Side-chain changes in a nanobody against an Mce-related protein

The target is a cell entry (Mce) related family protein from Streptomycetaceae.

Target sequence: MNANPFNLRVIEEFRANGGAVGGEFAGTPLLLLTTRGARSGELRTTPLVYLPDADGRPHVFALNGGAPVAPAWYHNLRAHPESLRVELGGDAFPARAVEVTDPAEYEELWRRQTAAEPKFAAFRERAGRAIPVVRLERRG

Starting nanobody, numbered sequentially along the chain: QLQLVESGGGLVQAGGSMRLSCAASGTPYNYVIGWHRQAPGKQRELVAKIVQDLAEYDDSVKGRFTISRDNTKNTVYLQMNSLKVEDTAVYYCAAKSPGRRKLDYWGQGTQVTVSS

This is the structural model for those sequences.
């Protein structure tokens, strides 16, 4: 369970409204990613902005708001890749993570994400590290 | 619930142009929305699809058809230029909800007839 009160409120609203969250997230594409803690083994649910590809598959950026270290959910995903779950719209499903490694695909996803949310360019620059981009695919 | 309503179909001569509209009752920005068509005796086939600003086209219509969207009107358009008789079909707007594998919303369809 998440300790962050802000995330808890977003998660509750997300689940109550079929994936829609108002306020600063109105119109923003959100999903919930549940990971198993790399050290604790506890399940953690994190609301994330995502970018769909042409087939609607969601991509998430391990940006951590421009911090120089990757977010906990990325470390958890790497440690326990078999324990991933995604909530998207009104659906919940087990997921697999595919890290985008093709340079052309990687940069196109960044171009699209920055066009949709210009702050991502500044966060990318501030982070000073390669930012993993992860496609989350329904498993099963 | 997302509802899709097509309009703009009709009769047009080969070489002509036509624009189809798909009005969506909802917030479809993250949906994959597309146009499919079904000619008599044939299976439904994808023509074009769009998600956010990313568009993809079947090879048979590249360079002739353009899919676009106006998010302020929740409407997706298909501009069809240089129409050919083989473009004659019922055109359906369809959408796939975020996270789904299959198209789960369909419009009623609009007939496009291209005469020689």
């Amino acid at each position: 369970m998440n300790a962050n009160p802000f995330n808890l409120r977003v998660i509750e609203e997300f689940r109550a409204n079929g994936g829609a969250v108002g306020g600063e997230f109105a119109g923003t594409p959100l999903l919930l990613l549940t990971t198993r803690g790399a050290r604790s083994g506890e399940l953690r649910t994190t609301p994330l902005v995502y970018l769909p590809d042409a087939d609607g598959r969601p991509h998430v950026f391990a940006l951590n708001g421009g911090a120089p270290v990757a977010p906990a959910w990325y470390h958890n995903l790497r440690a326990h890749p078999e324990s991933l779950r995604v909530e998207l719209g009104g659906d919940a499903f087990p997921a697999r993570a595919v890290e985008v490694t093709d340079p052309a695909e990687y940069e196109e996803l960044w171009r699209r994400q920055t066009a949709a949310e210009p702050k991502f360019a500044a966060f990318r620059e501030r982070a000073g590290r390669a930012i993993p981009v992860v496609r989350l695919e329904r498993r099963g | 619930q997302l509802q899709l309503v097509e309009s703009g179909g009709g009769l047009v001569q080969a070489g002509g142009s036509m624009r189809l509209s798909c009005a969506a009752s909802g917030t479809p920005y993250n949906y994959v929305i597309g146009w499919h068509r079904q000619a008599p005796g044939k299976q439904r086939e994808l023509v074009a699809k769009i998600v956010q600003d990313l568009a993809e086209y079947d090879d048979s219509v590249k360079g002739r058809f353009t899919i676009s969207r106006d998010n302020t009107k929740n409407t997706v358009y298909l501009q069809m230029n240089s129409l050919k008789v083989e473009d004659t079909a019922v055109y359906y707007c369809a959408a796939k909800s975020p996270g789904r594998r299959k198209l789960d919303y369909w419009g009623q369809g609009t007939q496009v007839t291209v005469s020689s």

All structures and effects on binding are computed, and none has been tested by experiment.

If Q52->M is introduced in the first trial, the predicted verdict for binding is severe impairment. In the starting design, Q52 of the binder's CDR2 rests against target P52. Methionine is similar in length but has no polar amide, and the variant cannot be placed reliably on the target. The original contact does not explain so large a loss. Q52 stays.

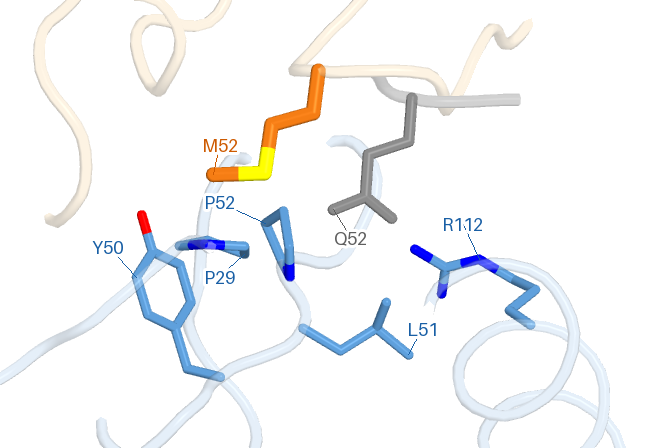
Q52->M with target P29, Y50 and P52, showing the old side chain in gray, the new one in orange and target residues in blue. The close-ups each come from a single predicted structure, whose polar contacts are dashed; the text counts only contacts that most of the models share.

In the G99->R variant, predicted recognition of the target is far poorer than in the starting design. G99, in CDR3, hydrogen-bonds through its backbone to target R138. The variant has no dependable modeled arrangement, but a plausible inference is that this close backbone approach needs the small size or flexibility of glycine. The change is dropped.

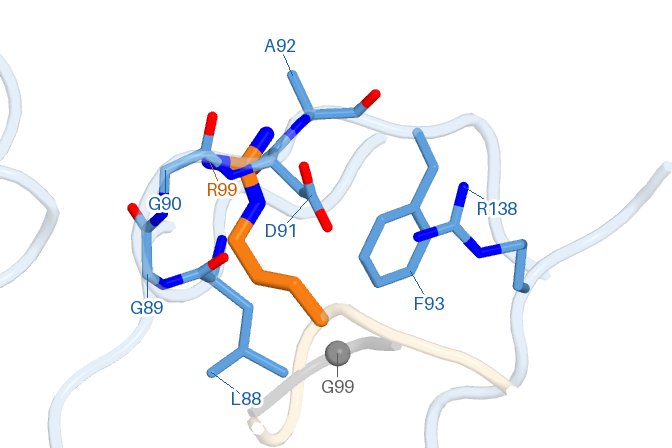
G99->R laid onto the earlier design's pose, with target L88, D91, F93 and R138.

In the K96->M/P98->A variant, recognition is computed to be poorer. Within CDR3, K96 donates a hydrogen bond to the backbone of target D55, and P98 lies against target L88. A methionine side chain cannot donate that bond, while alanine offers less surface and rigidity than proline. The variant's placement is uncertain and either change could be responsible, so both residues stay as they were.

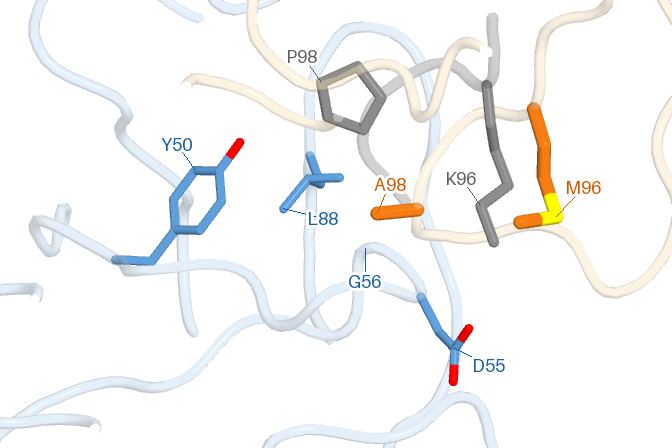
K96->M/P98->A with target Y50, D55, G56 and L88.

The prediction marks L54->T as probably a worse binder. L54 in CDR2 fits against target D53, A54 and R112. Threonine is shorter and more polar, so it may cover this patch less well, although no trustworthy complex is available to show it. The starting design remains the best design so far.

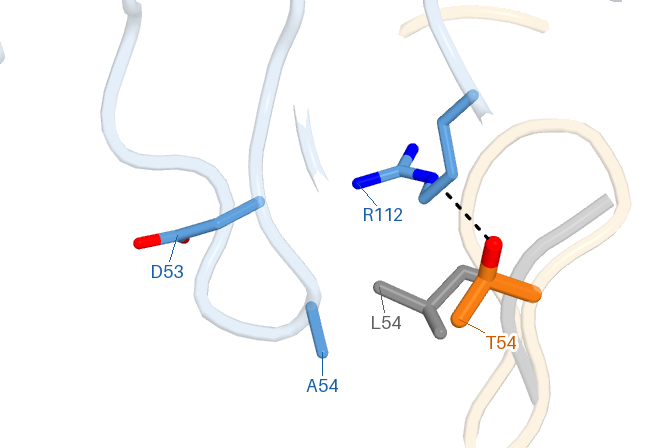
L54->T with target D53, A54 and R112.

If L54->D/G99->T is introduced, the expected verdict is a large loss of binding. Aspartate puts a negative charge where leucine touched target D53, and threonine adds a branched side chain where the binder's backbone met target R138. Either could be harmful, and the model settles on no clear binding geometry. Neither change is kept.

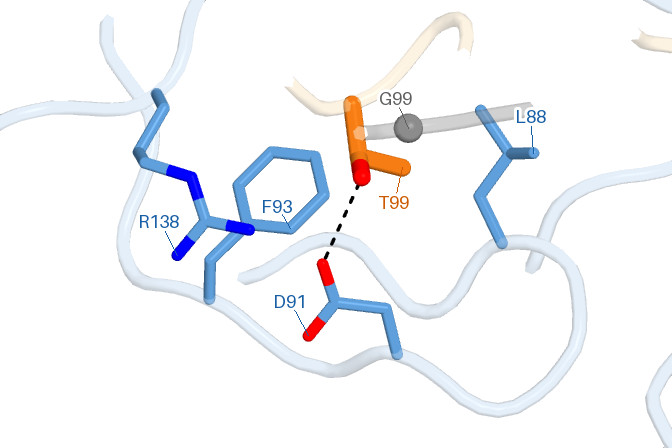
The G99->T change with target L88, D91, F93 and R138.

In the Y29->L/P98->V variant, predicted recognition is greatly improved over the best design so far. Y29 in CDR1 had no lasting contact, whereas L29 lies against target G27 and P29. P98 reached only target L88, but the branched, nonpolar V98 also meets Y50, P52, G56 and P58.

Other binder residues adjust as well. N30 shifts its packing from target P29 and Y50 to L88, K49 gains a hydrogen bond to the backbone of target A54, and G99 forms a backbone-to-backbone hydrogen bond with target G56. Better coverage of a largely nonpolar surface probably contributes, though this trial cannot divide the credit. Both changes are carried forward.

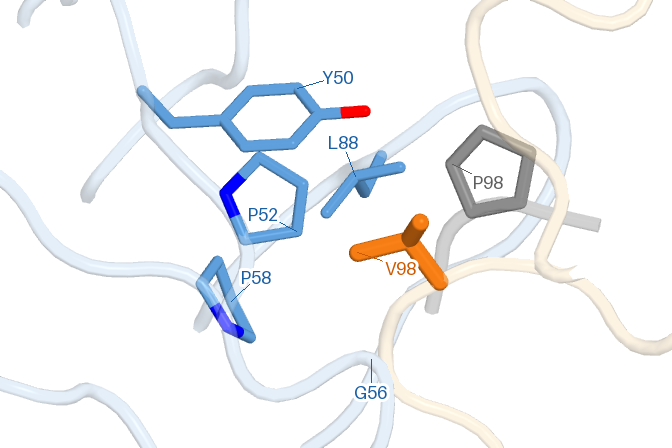
The P98->V change with target Y50, P52, G56, P58 and L88.

In the K49->L/R100->Y variant, modeled recognition is much poorer. K49 in CDR2 forms a salt bridge with target D55 besides its bond to A54, and R100 in CDR3 pairs with target D91. Both replacements are uncharged, and the variant finds no convincing position on the target. Leaving those aspartates without partners is a likely cause, even though R100 also sits near the like charge of target R138. The pair is discarded.

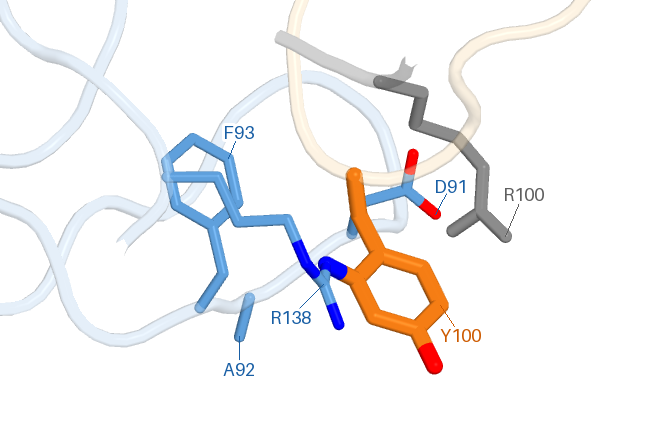
The R100->Y change with target D91, F93 and R138.

V32->I is assessed as probably a far worse binder in the model. V32 in CDR1 only grazes target A54, D55 and G56. Isoleucine, larger by a methylene group, presses on D55 and G56, and binder K96 loses its hydrogen bond to the D55 backbone. The added bulk seems to displace a more useful polar interaction, and valine is retained.

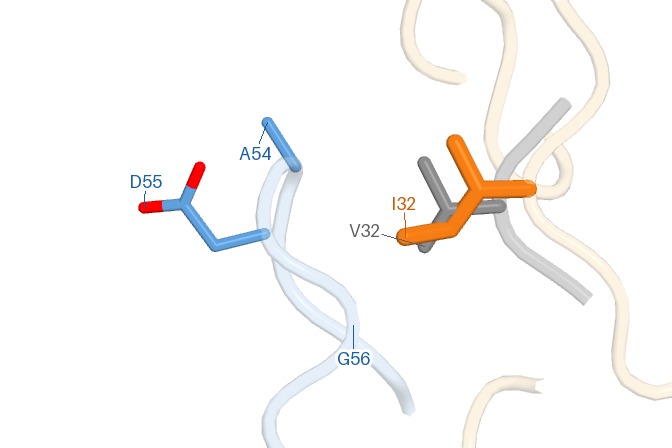
V32->I with target A54, D55 and G56.

If D53->A is introduced in the binder's CDR2, the predicted verdict is improvement. The aspartate lay against target R112 and formed a salt bridge with it. Alanine makes no persistent contact, and binder V51 also loses touch with target A54, so the contacts do not explain the gain. One possibility is that removing a negative charge helps near the acidic target residues D53 and D55. The change is carried forward.

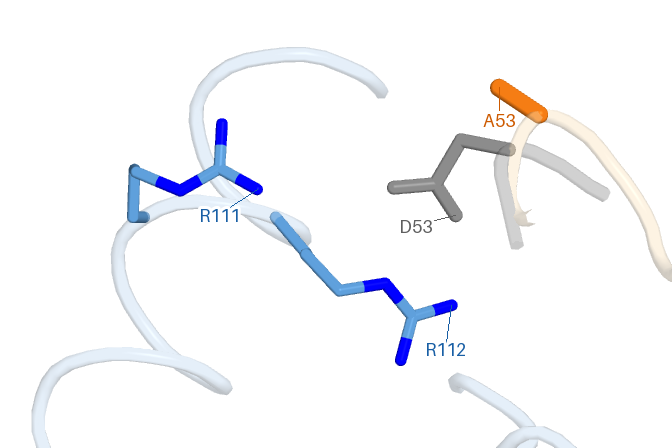
Binder D53->A with target R111 and R112.

In the L54->D variant, computed recognition is far poorer than in the best design so far. Now tried alone, the aspartate forms a salt bridge with target R112 but gives up leucine's contacts with target D53 and A54. Binder Q52 also loses a contact with target P29. Together with the threonine result, this suggests that nonpolar coverage is worth more here than an ion pair. L54 stays.

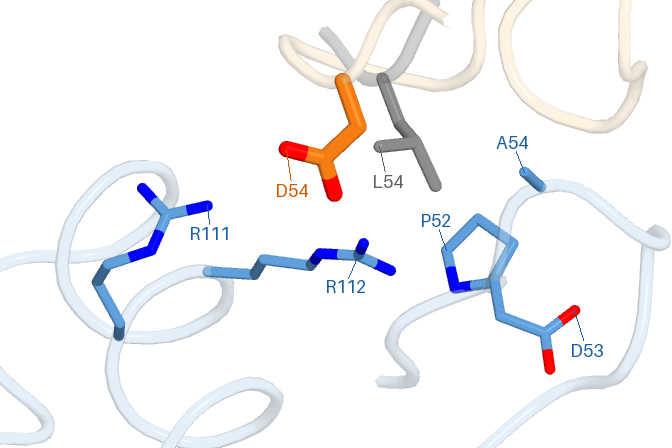
L54->D with target D53, A54 and R112.

In the L103->P variant, recognition is predicted to be better. Neither residue at this CDR3 position makes sustained contact with the target, and the contact between binder Q52 and target P29 is lost, so the interface offers no direct explanation. Proline restricts the backbone and may help hold the loop in a suitable shape. P103 joins the best design so far.

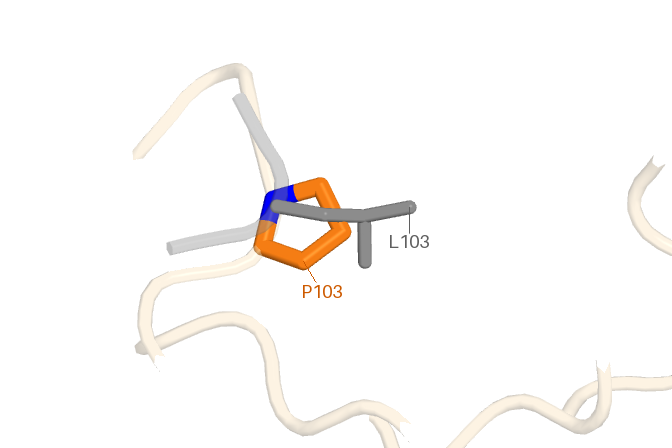
L103->P, with no target residue near enough to be drawn.

The prediction labels L29->Y, a return to the starting residue, as probably a worse binder. Tyrosine keeps the contacts with target G27 and P29, adds T28 and hydrogen-bonds to the G27 backbone. Binder R101 also settles against target R138, but binder N30 loses its packing with target L88. The larger ring may disturb its neighbor at a cost that the added contacts do not repay. This comparison supports leucine in its own right, and it is kept.

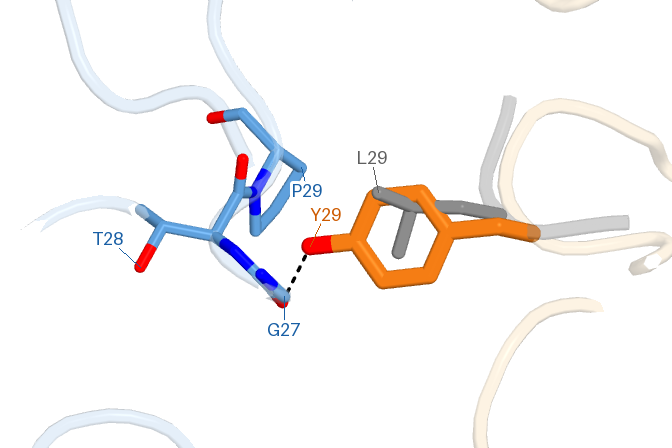
L29->Y with target G27, T28 and P29.

If N30->L is introduced, the computed verdict is a large impairment of binding. N30 in CDR1 hydrogen-bonds to target Y50 and touches L88. Leucine cannot make that bond and lies against target Y50 and P52 instead, while binder L29 comes away from target G27 and P29. The small polar side chain appears to position this stretch of CDR1, and it is retained.

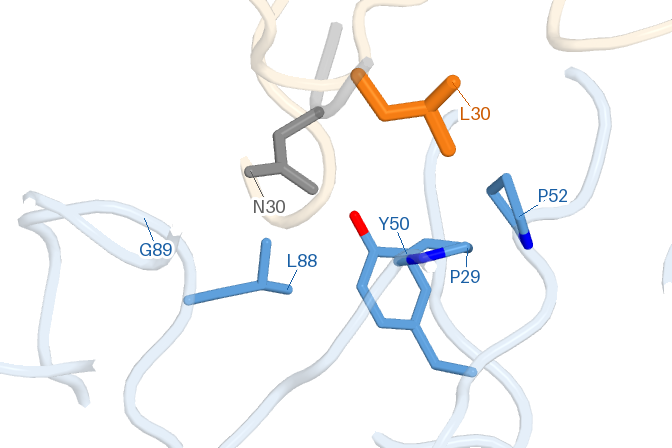
N30->L with target P29, Y50, P52 and L88.

In the K49->Y variant, expected recognition falls far below that of the best design so far. Lysine lies along target A54, bonds to its backbone and pairs with target D55. Tyrosine is bulky and neutral, and the resulting complex cannot be modeled with confidence. As with the earlier variant containing L49, loss of the positive charge is a reasonable explanation. K49 stays.

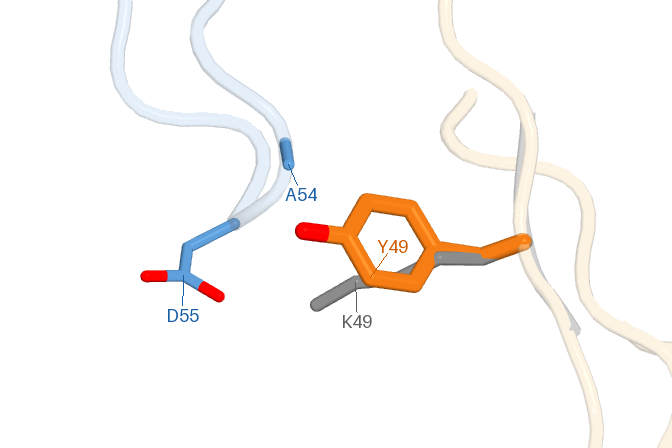
K49->Y laid onto the earlier design's pose, with target A54 and D55.

In the N30->H/R100->K variant, modeled recognition is poorer. Histidine preserves the hydrogen bond to target Y50 and sits against Y50, L88 and G89. Lysine preserves the charge at position 100 but only brushes target D55, D91 and R138, without arginine's salt bridge to D91. Its shorter reach may account for the decline, although the two changes are not tested separately. Neither is adopted.

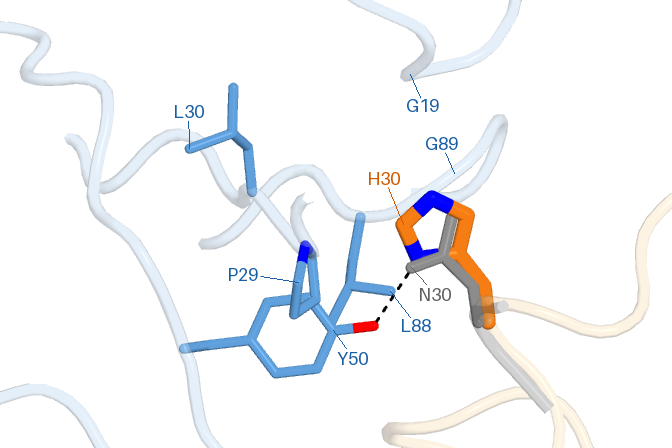
The N30->H change with target Y50, L88 and G89.

The best design overall carries Y29->L/D53->A/P98->V/L103->P and is predicted to bind far better than the starting nanobody.

Final sequence: QLQLVESGGGLVQAGGSMRLSCAASGTPLNYVIGWHRQAPGKQRELVAKIVQALAEYDDSVKGRFTISRDNTKNTVYLQMNSLKVEDTAVYYCAAKSVGRRKPDYWGQGTQVTVSS

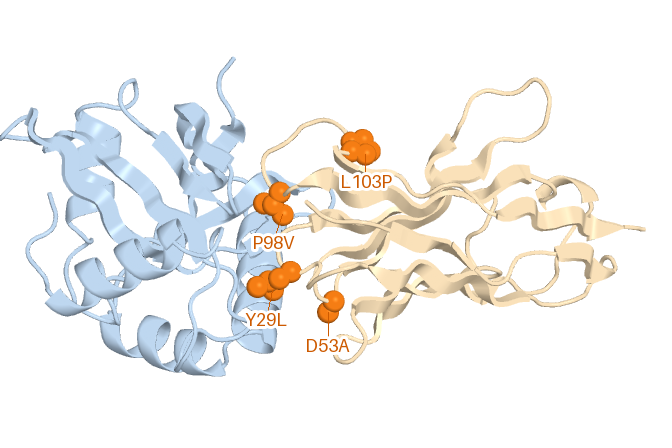
The final complex, with the target in pale blue, the binder in pale orange and the side chains that differ from the start as orange spheres.

Against this target, the predictions favor moderately sized nonpolar side chains for packing: binder L29 on target G27 and P29, binder L54 on target D53, A54 and R112, and probably binder V98 among target Y50, P52, P58 and L88. Around these they favor well-placed polar groups, with N30 bonding to target Y50, K49 and R100 pairing with target D55 and D91, and K96 reaching the D55 backbone. They also prefer glutamine at binder position 52, glycine at 99 where the backbone meets the target, and alanine at 53 and proline at 103, both outside steady contact.

The predictions argue against added bulk at binder positions 29, 32 and 99, short polar residues at 54, a nonpolar residue at 30 and loss of the positive charge at 49. A new salt bridge or hydrogen bond is not enough to improve predicted binding here, and each should be weighed against the contacts it displaces.